# Substitutions in an antibody Fv against a STAS domain-containing protein

Our target was a STAS domain-containing protein from Frondihabitans: MFTITLPPLLQSPSEGRVLAEALPDEGAAHVEIDASLNALADHGFVDELLDELLARGLEVLVVDGAHPDLRGTFASAASARDFGEIWFATDSAA

The starting Fv, with heavy chain (HC) and light chain (LC) each numbered sequentially, was: VH: QITLKESGPTLVKPTQTLTLTCTVSGFSLTKYNVNWIRQPPGKALEWLGVIFRKGSTTYNAAFMSRLTITKDNSKNQVVLTMNNMDPVDTATYYCARLTDNIPSAEYKYWGQGTLVTVSS VL: DIQMTQSPSSLSASVGDRVTITCKASQDIYDYLAWYQQKPGKAPKLLIYDATSRQTGVPDRFSGSGYGTDFTFTISSLQPEDIATYFCQQAYSSGATFGQGTKLEIK

This is the structural model for those sequences.
């Protein structure tokens, strides 16, 4: 499983794509988003992040520690892409 | 009409492998995830695992060493396999589906359940 | 894991009584809480989701309240057909965790 940690503030869609492009080309079927530090994220950020993860073979996404607003944003983005393999967690693997 | 129905043996000896089949109707396994949940007699429900519509799985960590969930989309069947059964695994086993895959995790659709007894 | 603690574990009440059952989460689950009814030998039936929303076809005598860690399920006027075990489920972590249940009996 590969972990992406969201910074506290995310202002642009390109930041989401850049975070996803850090993944190895061959494989990120299971990805964890550590959202525990994030105060706000733009819808465009989440859209670009999810689009790039899906393009890189995403099969399951775990979103850990997201505030309800960010959780709702991820859920909406997943639903818009017919991606039902999203899991929300509050206990990160330490 | 959405239905789920569990089938398989009702008695298993310790150390044997349990295989249960969930047959679904009224929805497509290519569009919805299916979960397995069990209930030991007089105890709380325990989530066992999920098979996603695209075939990936996630398991409860307490069971993942002995648990496998597979499916056949064309047969509308989801199969639970649990190795090395012990008397503490005696429970009613349910297959269940969320209301929607997202955004919430409430289970609206349940099979009737099948009681599996593990004893010598 | 998110632990769900229910109280009381059993309860005896008369027809027409107001019944209250509580559920406490080990961490903040916001409003991601469901309540179920389970009759002996039957599958659970979803009654309440998102802490306060009644599932379609559920009588309005059943209600839920709470946010964060402390949640309450209420039957405003107990009916004979309400004999069952009631339990909560956290829906914040997608794997779900269930309360141990409250067995409700009619005097």
């Amino acid at each position: 499983m590969f972990t992406i940690t969201l910074p506290p503030l995310l202002q642009s869609p390109s930041e989401g794509r850049v975070l996803a492009e850090a993944l190895p080309d061959e494989g990120a079927a299971h990805v964890e988003i550590d959202a525990s530090l994030n105060a706000l994220a733009d819808h465009g950020f989440v859209d670009e992040l999810l689009d790039e993860l899906l393009a890189r073979g995403l099969e399951v996404l775990v979103v850990d520690g997201a505030h309800p607003d960010l959780r709702g944003t991820f859920a909406s983005a997943a639903s818009a892409r017919d991606f039902g393999e999203i899991w929300f967690a509050t206990d990160s693997a330490a | 009409q959405i239905t789920l129905k569990e089938s398989g043996p009702t008695l298993v000896k310790p150390t044997q492998t349990l295989t249960l089949t969930c047959t679904v109707s009224g929805f497509s396994l290519t569009k919805y995830n299916v979960n397995w949940i069990r209930q030991p007699p007089g105890k709380a429900l325990e989530w066992l695992g999920v098979i996603f519509r695209k075939g990936s799985t996630t398991y409860n960590a307490a069971f993942m060493s002995r648990l496998t969930i597979t499916k056949d989309n064309s047969k509308n069947q989801v199969v639970l396999t649990m190795n090395n059964m012990d008397p503490v695994d005696t429970a009613t086993y349910y297959c269940a589906r969320l209301t929607d895959n997202i955004p919430s995790a409430e289970y609206k659709y349940w099979g009737q359940g099948t009681l599996v007894t593990v004893s010598s | 894991d998110i632990q769900m603690t229910q109280s009381p574990s059993s309860l005896s009440a008369s027809v027409g009584d107001r019944v209250t059952i509580t559920c406490k989460a080990s961490q903040d689950i916001y409003d991601y809480l469901a309540w179920y009814q389970q009759k002996p030998g039957k599958a659970p039936k979803l009654l309440i989701y998102d802490a306060t929303s009644r599932q379609t076809g559920v009588p309005d005598r059943f209600s839920g309240s709470g946010y964060g860690t402390d949640f309450t399920f209420t039957i405003s006027s107990l009916q004979p057909e309400d004999i069952a075990t009631y339990f909560c489920q956290q829906a914040y972590s997608s794997g779900a965790t269930f309360g141990q249940g409250t067995k409700l009996e009619i005097k």

Every structure here was computed, and every effect on binding was predicted from those models, not measured.

## HC R53N

The predicted effect of HC R53N on binding was negative. In CDR-H2, Arg53 had formed salt bridges with target Asp82 and Glu85 and hydrogen-bonded to the Asp82 backbone. The mutant could not be placed reliably, but a short, neutral asparagine presumably served that acidic patch poorly. The starting design remained our baseline.

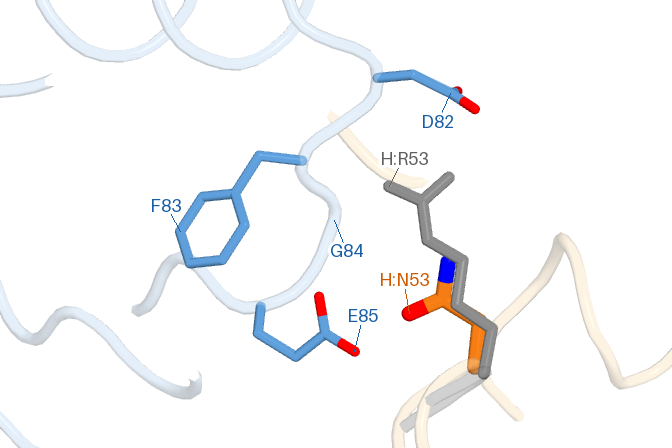
HC R53N near target Asp82, Phe83, Gly84 and Glu85, with the old side chain gray, the new one orange and the target blue. The close-ups each come from a single predicted structure, whose polar contacts are dashed; the text counts only contacts that most of the models share.

## LC S93D

When LC S93D was introduced, the modelled complex was tighter. In CDR-L3, Ser93 had only grazed target Phe88 and Ala89. Aspartate settled against Ala89 and hydrogen-bonded to both the backbone and side chain of target Thr90. A carboxylate is a good hydrogen-bond acceptor, which probably explained the gain. This mutant became the baseline.

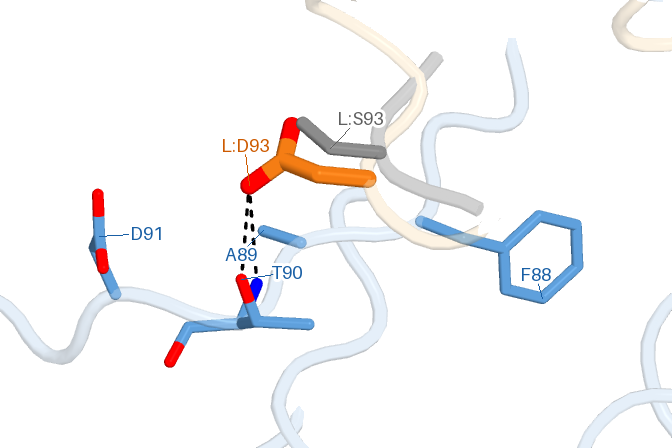
LC S93D beside target Phe88, Ala89, Thr90 and Asp91.

## LC S94V

The LC S94V mutant was predicted to associate far less readily than the baseline. Ser94 of CDR-L3 had lain against target Trp87 and Phe88, bonding to the Phe88 backbone through its own backbone and its hydroxyl. Valine gave no trustworthy geometry, though its branched, nonpolar side chain may have disturbed that strand pairing. Serine stayed.

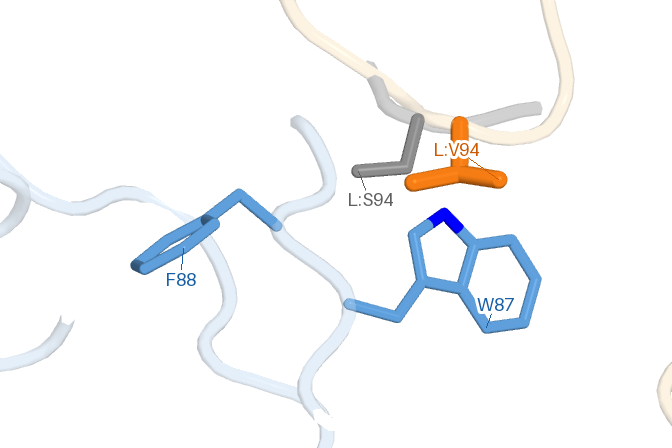
LC S94V with target Trp87 and Phe88.

## LC Q27L

The computed effect of LC Q27L on binding was neutral. Gln27 in CDR-L1 had merely brushed target Thr90, and leucine found no lasting contact, so there was apparently little to lose. The baseline was unchanged.

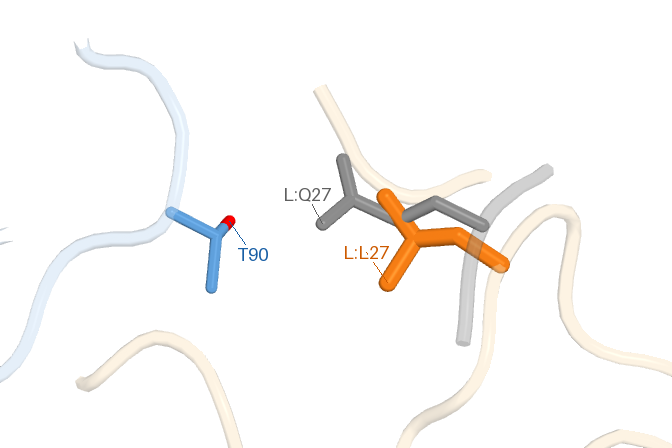
LC Q27L near target Thr90.

## HC F52W/LC Y92N

With HC F52W/LC Y92N, the predicted complex was much weaker, and the pair was dropped. HC Phe52, in CDR-H2, had rested on target Val60, Glu85 and Trp87. LC Tyr92, in CDR-L3, had touched target Arg71 and Thr90, with hydrogen bonds to Arg71 and the Ala66 backbone. The mutant's placement was uncertain, and either the larger HC ring or the lost LC ring could have been responsible.

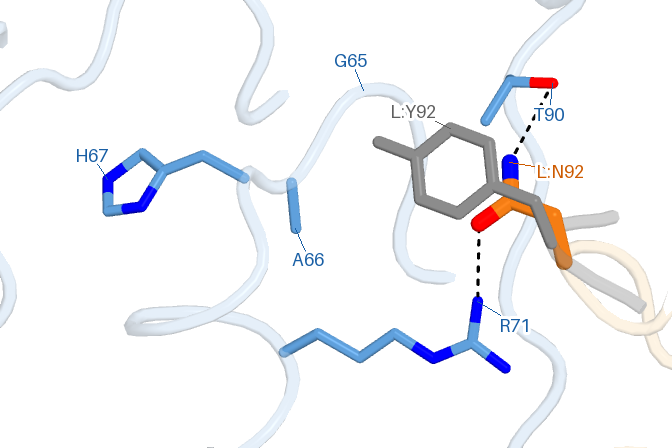
LC Y92N among target Gly65, Ala66, His67, Arg71 and Thr90.

## HC N35I

The HC N35I mutant was expected to associate about as readily as the baseline. Asn35 of CDR-H1 had scarcely reached target Trp87, and isoleucine made no consistent contact. A hydrogen bond appeared between the HC Pro103 backbone and target Arg71, without evident benefit. The substitution was not kept.

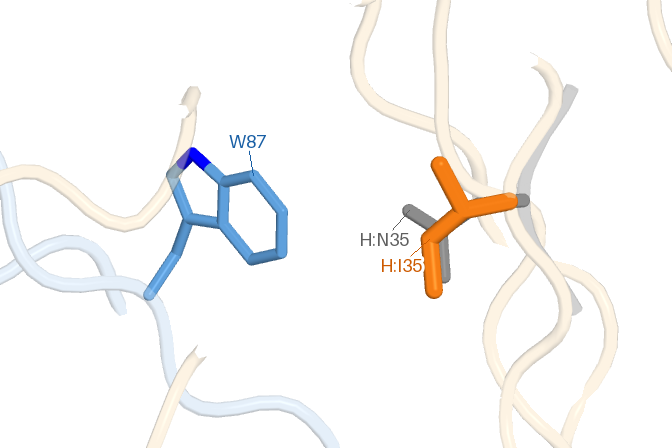
HC N35I near target Trp87.

## HC P103D/LC Y32L

The predicted effect of HC P103D/LC Y32L on binding was positive. In CDR-H3, proline had only skimmed target Ala75, whereas aspartate lay against Arg71, Ala75 and Phe88 and hydrogen-bonded through its backbone to Arg71. In CDR-L1, leucine kept tyrosine's contact with target Arg71 but gave up Pro68.

Elsewhere, LC Tyr30 gained target His67, while CDR-H2 lost contacts with target Val60 and Glu59 and its salt bridge to Glu85. Removing proline may have let CDR-H3 fit the target helix better, but neither substitution was tested alone. Both entered the baseline.

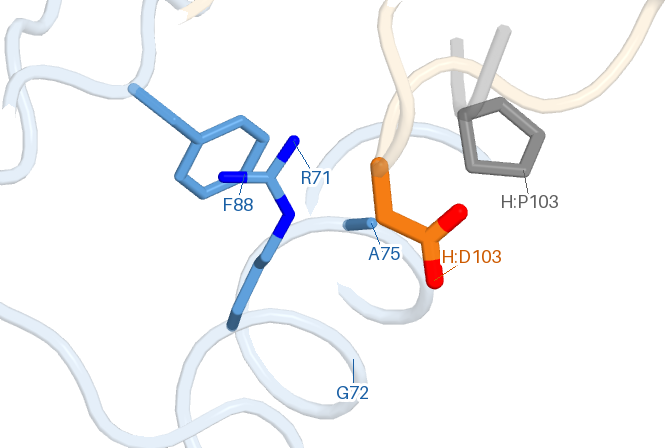
HC P103D with target Arg71, Gly72, Ala75 and Phe88.

## HC F52K

When HC F52K went in, the computed complex was far weaker. The phenylalanine had covered target Glu85 and Trp87. Lysine might have paired with the glutamate, but no dependable arrangement emerged. A flexible, charged chain was probably a poor replacement for a flat ring, and Phe52 stayed.

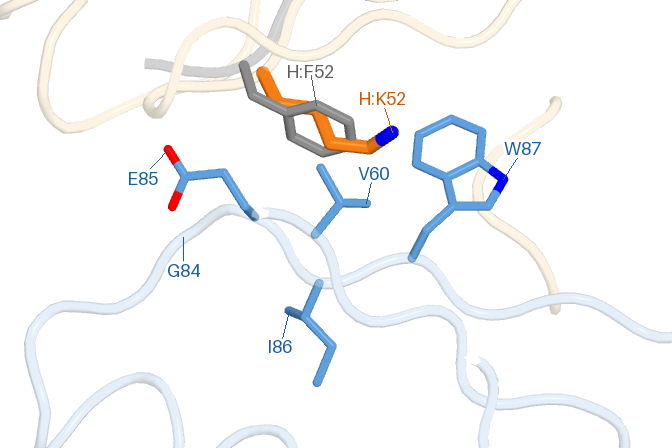
HC F52K, laid onto the earlier design's pose, with target Val60, Gly84, Glu85, Ile86 and Trp87.

## HC R53Y

The HC R53Y mutant was predicted to associate much less readily, and was discarded. Arginine had contacted target Asp82 and Gly84, holding Asp82 by a salt bridge and a hydrogen bond to its backbone. Like asparagine, tyrosine left the geometry unresolved, suggesting that bulk could not stand in for positive charge.

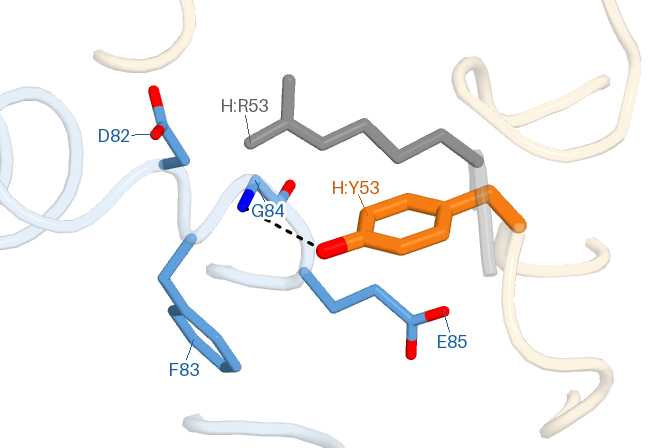
HC R53Y beside target Asp82, Phe83, Gly84 and Glu85.

## LC A91L/S94D

The modelled effect of LC A91L/S94D on binding was negative. In CDR-L3, Asp94 preserved serine's contacts and even added a salt bridge to target Arg71. However, LC Leu91 lost alanine's backbone hydrogen bond to that arginine, and LC Asp93 lost its bond to the target Thr90 backbone. Those losses may have outweighed the new charge pair. Neither substitution was carried forward.

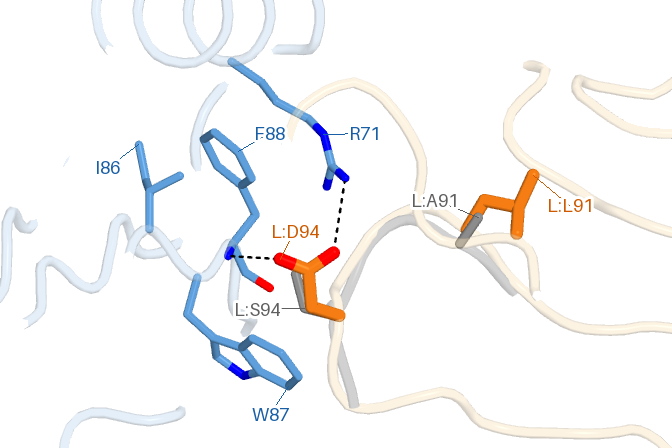
LC A91L/S94D with target Arg71, Ile86, Trp87 and Phe88.

## HC V50N

Once HC V50N was introduced, the predicted complex was tighter. Valine and asparagine both sat against target Trp87 from this CDR-H2 position. Meanwhile, HC Phe52 gained target Ile86, and HC Asn33 lost its hydrogen bond to the target Gly84 backbone. That exchange did not clearly explain the improvement. This mutant became the baseline.

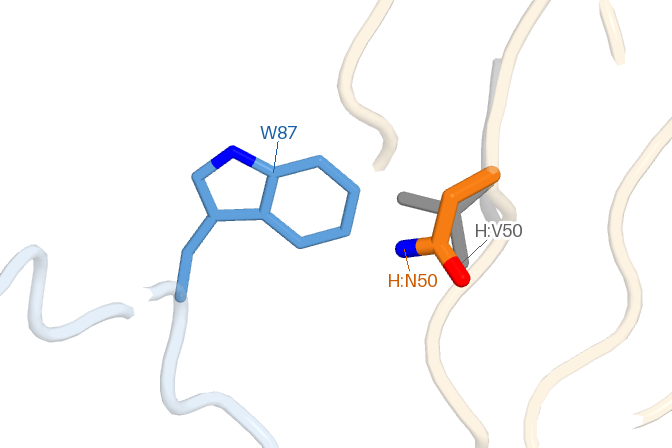
HC V50N beside target Trp87.

## LC Q27N

The LC Q27N mutant was computed to associate about as readily as the baseline. The shorter amide gave up a glancing contact with target Thr90, which, as with leucine, seemed not to matter. Glutamine stayed.

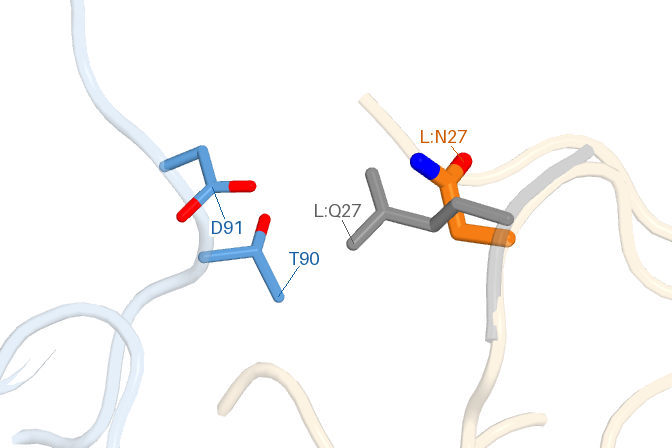
LC Q27N near target Thr90 and Asp91.

## LC G95W

The predicted effect of LC G95W on binding was strongly negative. Gly95 of CDR-L3 had hardly met target Trp87, while tryptophan pressed against both Trp87 and Ala89. LC Gln27 also gained target Thr90, but HC Phe52 lost target Ile86. The added bulk may have shifted the interface or strained a loop that needed glycine. The baseline stood.

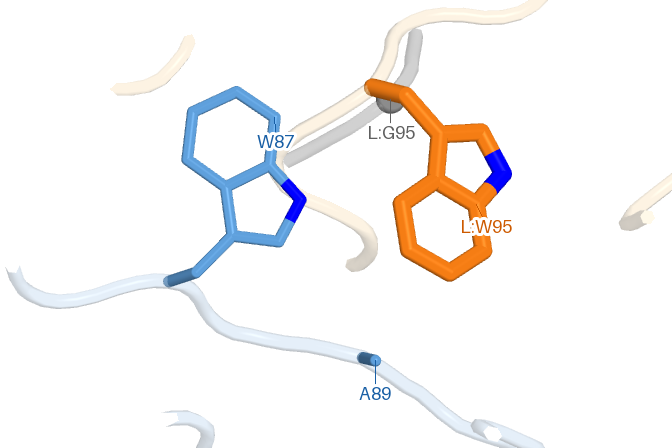
LC G95W with target Trp87 and Ala89.

## HC F52I

With HC F52I, the complex was expected to be far weaker. Phenylalanine had spanned target Glu85, Ile86 and Trp87, and the mutant could not be positioned with confidence. Hydrophobicity alone was apparently insufficient without the ring's shape, so Phe52 was retained.

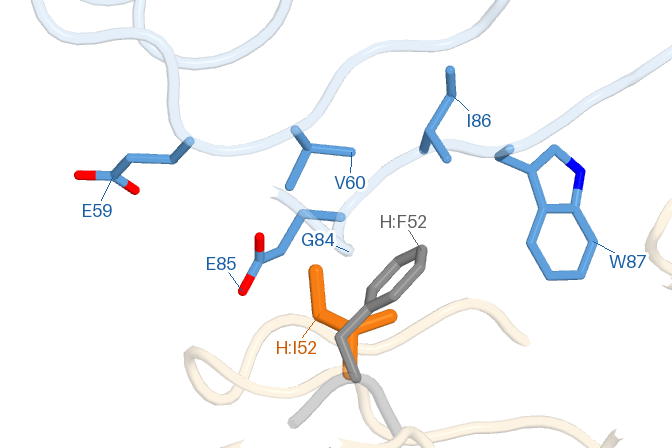
HC F52I among target Glu59, Val60, Gly84, Glu85, Ile86 and Trp87.

## LC D93L

The LC D93L mutant was predicted to associate less readily than the baseline. Leucine leaned on target Ala89 and Thr90, and LC Tyr92 gained packing against target Arg71, but the hydrogen bonds to Thr90 disappeared. That supported our reading of aspartate's advantage over serine, and Asp93 stayed.

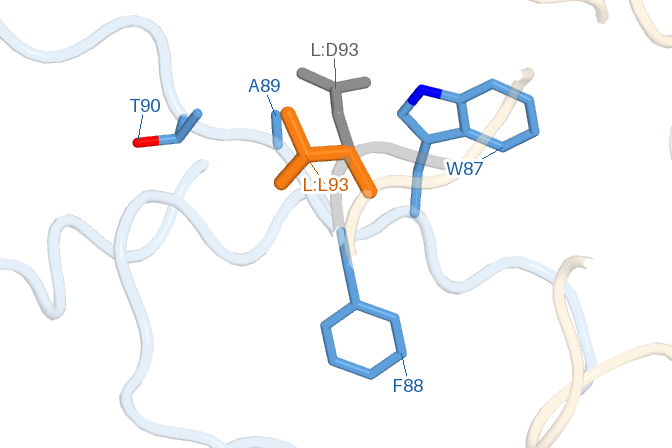
LC D93L beside target Trp87, Phe88, Ala89 and Thr90.

## LC L32N/Y92I

The computed effect of LC L32N/Y92I on binding was negative. LC Asn32 lost leucine's contact with target Arg71 and only brushed Pro68. LC Ile92 kept its backbone bond to Arg71 but lost tyrosine's hold on target Ala66 and Thr90. HC Asp103 and LC Ala91 also lost their hydrogen bonds to Arg71. Loosening around that arginine was a plausible cause, though not assignable to either substitution. Both were dropped.

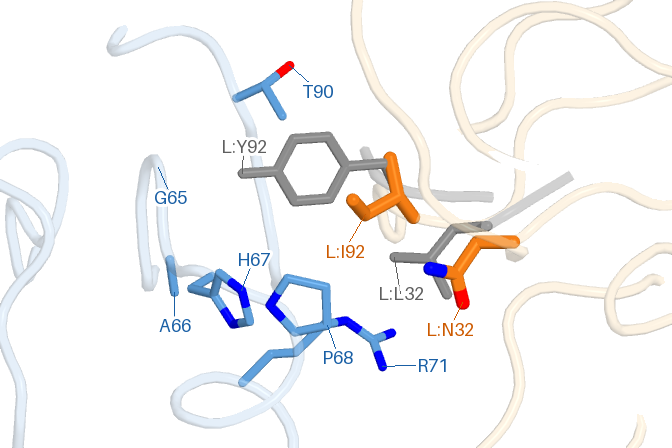
LC L32N/Y92I among target Gly65, Ala66, His67, Pro68, Arg71 and Thr90.

## HC D103F

When HC D103F was introduced, the modelled complex was about as tight as before. Phenylalanine kept target Ala75 and added Ser79, but the backbone bond to Arg71 went, as did HC Arg53's packing against target Asp82. The changes perhaps balanced, suggesting that this position did not require a charge. The baseline kept aspartate.

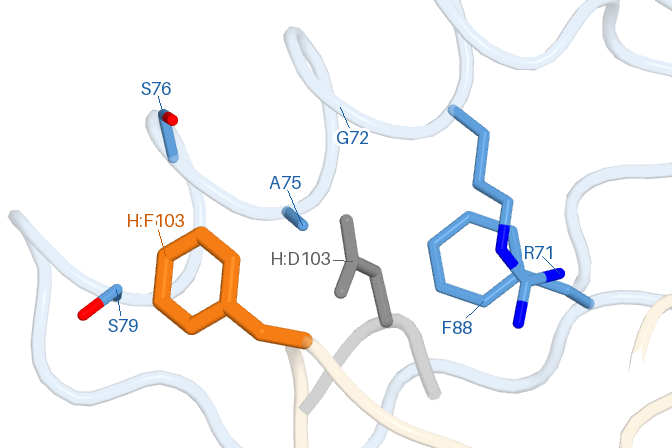
HC D103F with target Arg71, Gly72, Ala75, Ser76, Ser79 and Phe88.

## HC T58D/LC G95Y

The HC T58D/LC G95Y mutant was predicted to associate far less readily, and was set aside. In CDR-H2, aspartate largely gave up threonine's contact with target Trp87. LC Tyr95 reached target Trp87 and Ala89, while HC Trp47 lost Trp87 and HC Phe52 lost target Ile86. The resemblance to LC G95W suggested crowding, but the HC substitution may also have contributed.

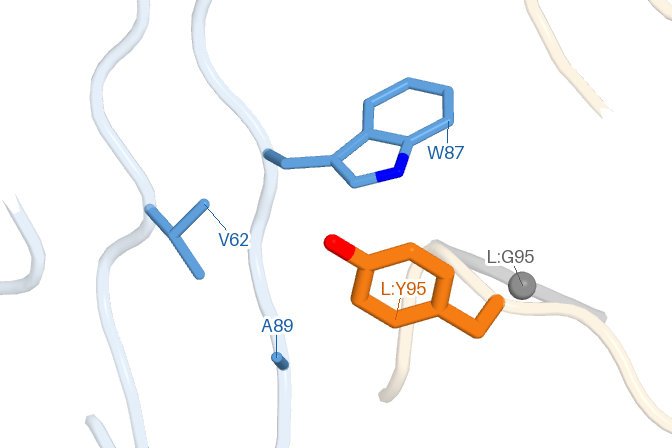
LC G95Y near target Val62, Trp87 and Ala89.

## The resulting design

The best design carried HC V50N/P103D and LC Y32L/S93D. It had a confidently modelled interface and was predicted to bind far better than the start.

Its sequence was: VH: QITLKESGPTLVKPTQTLTLTCTVSGFSLTKYNVNWIRQPPGKALEWLGNIFRKGSTTYNAAFMSRLTITKDNSKNQVVLTMNNMDPVDTATYYCARLTDNIDSAEYKYWGQGTLVTVSS VL: DIQMTQSPSSLSASVGDRVTITCKASQDIYDLLAWYQQKPGKAPKLLIYDATSRQTGVPDRFSGSGYGTDFTFTISSLQPEDIATYFCQQAYDSGATFGQGTKLEIK

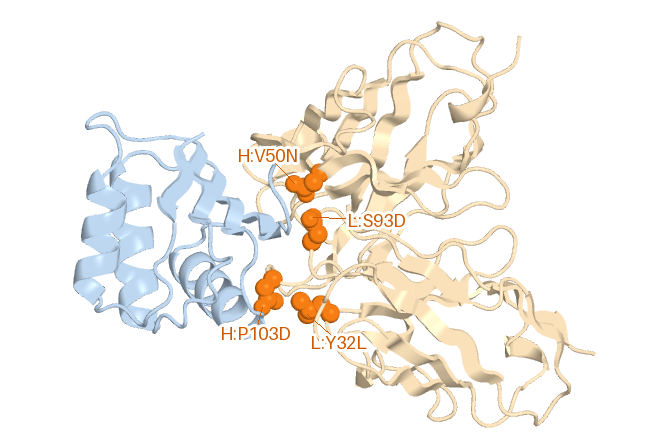
The whole final complex, with the target pale blue, the binder pale orange and side chains that differ from the start as orange spheres.

So what did this target want? Along its strand around Trp87, the predictions favored phenylalanine at HC 52 and asparagine over valine at HC 50, alongside HC Trp47 and Thr58. They favored a small, hydrogen-bonding serine at LC 94 against target Phe88, an aspartate at LC 93 for target Thr90, and a long, positive arginine at HC 53 for target Asp82.

Around target Arg71, the favored models kept backbone hydrogen bonds from LC Ala91 and Tyr92, and paired LC Leu32 with aspartate at HC 103, where phenylalanine did about as well. LC 27 and HC 35 were indifferent to the substitutions tried.

The predictions argued against neutralizing HC Arg53, replacing the HC Phe52 ring, putting aliphatic side chains at LC 93 or 94, and swapping LC Gly95 for a large aromatic, even one that touched more of the target.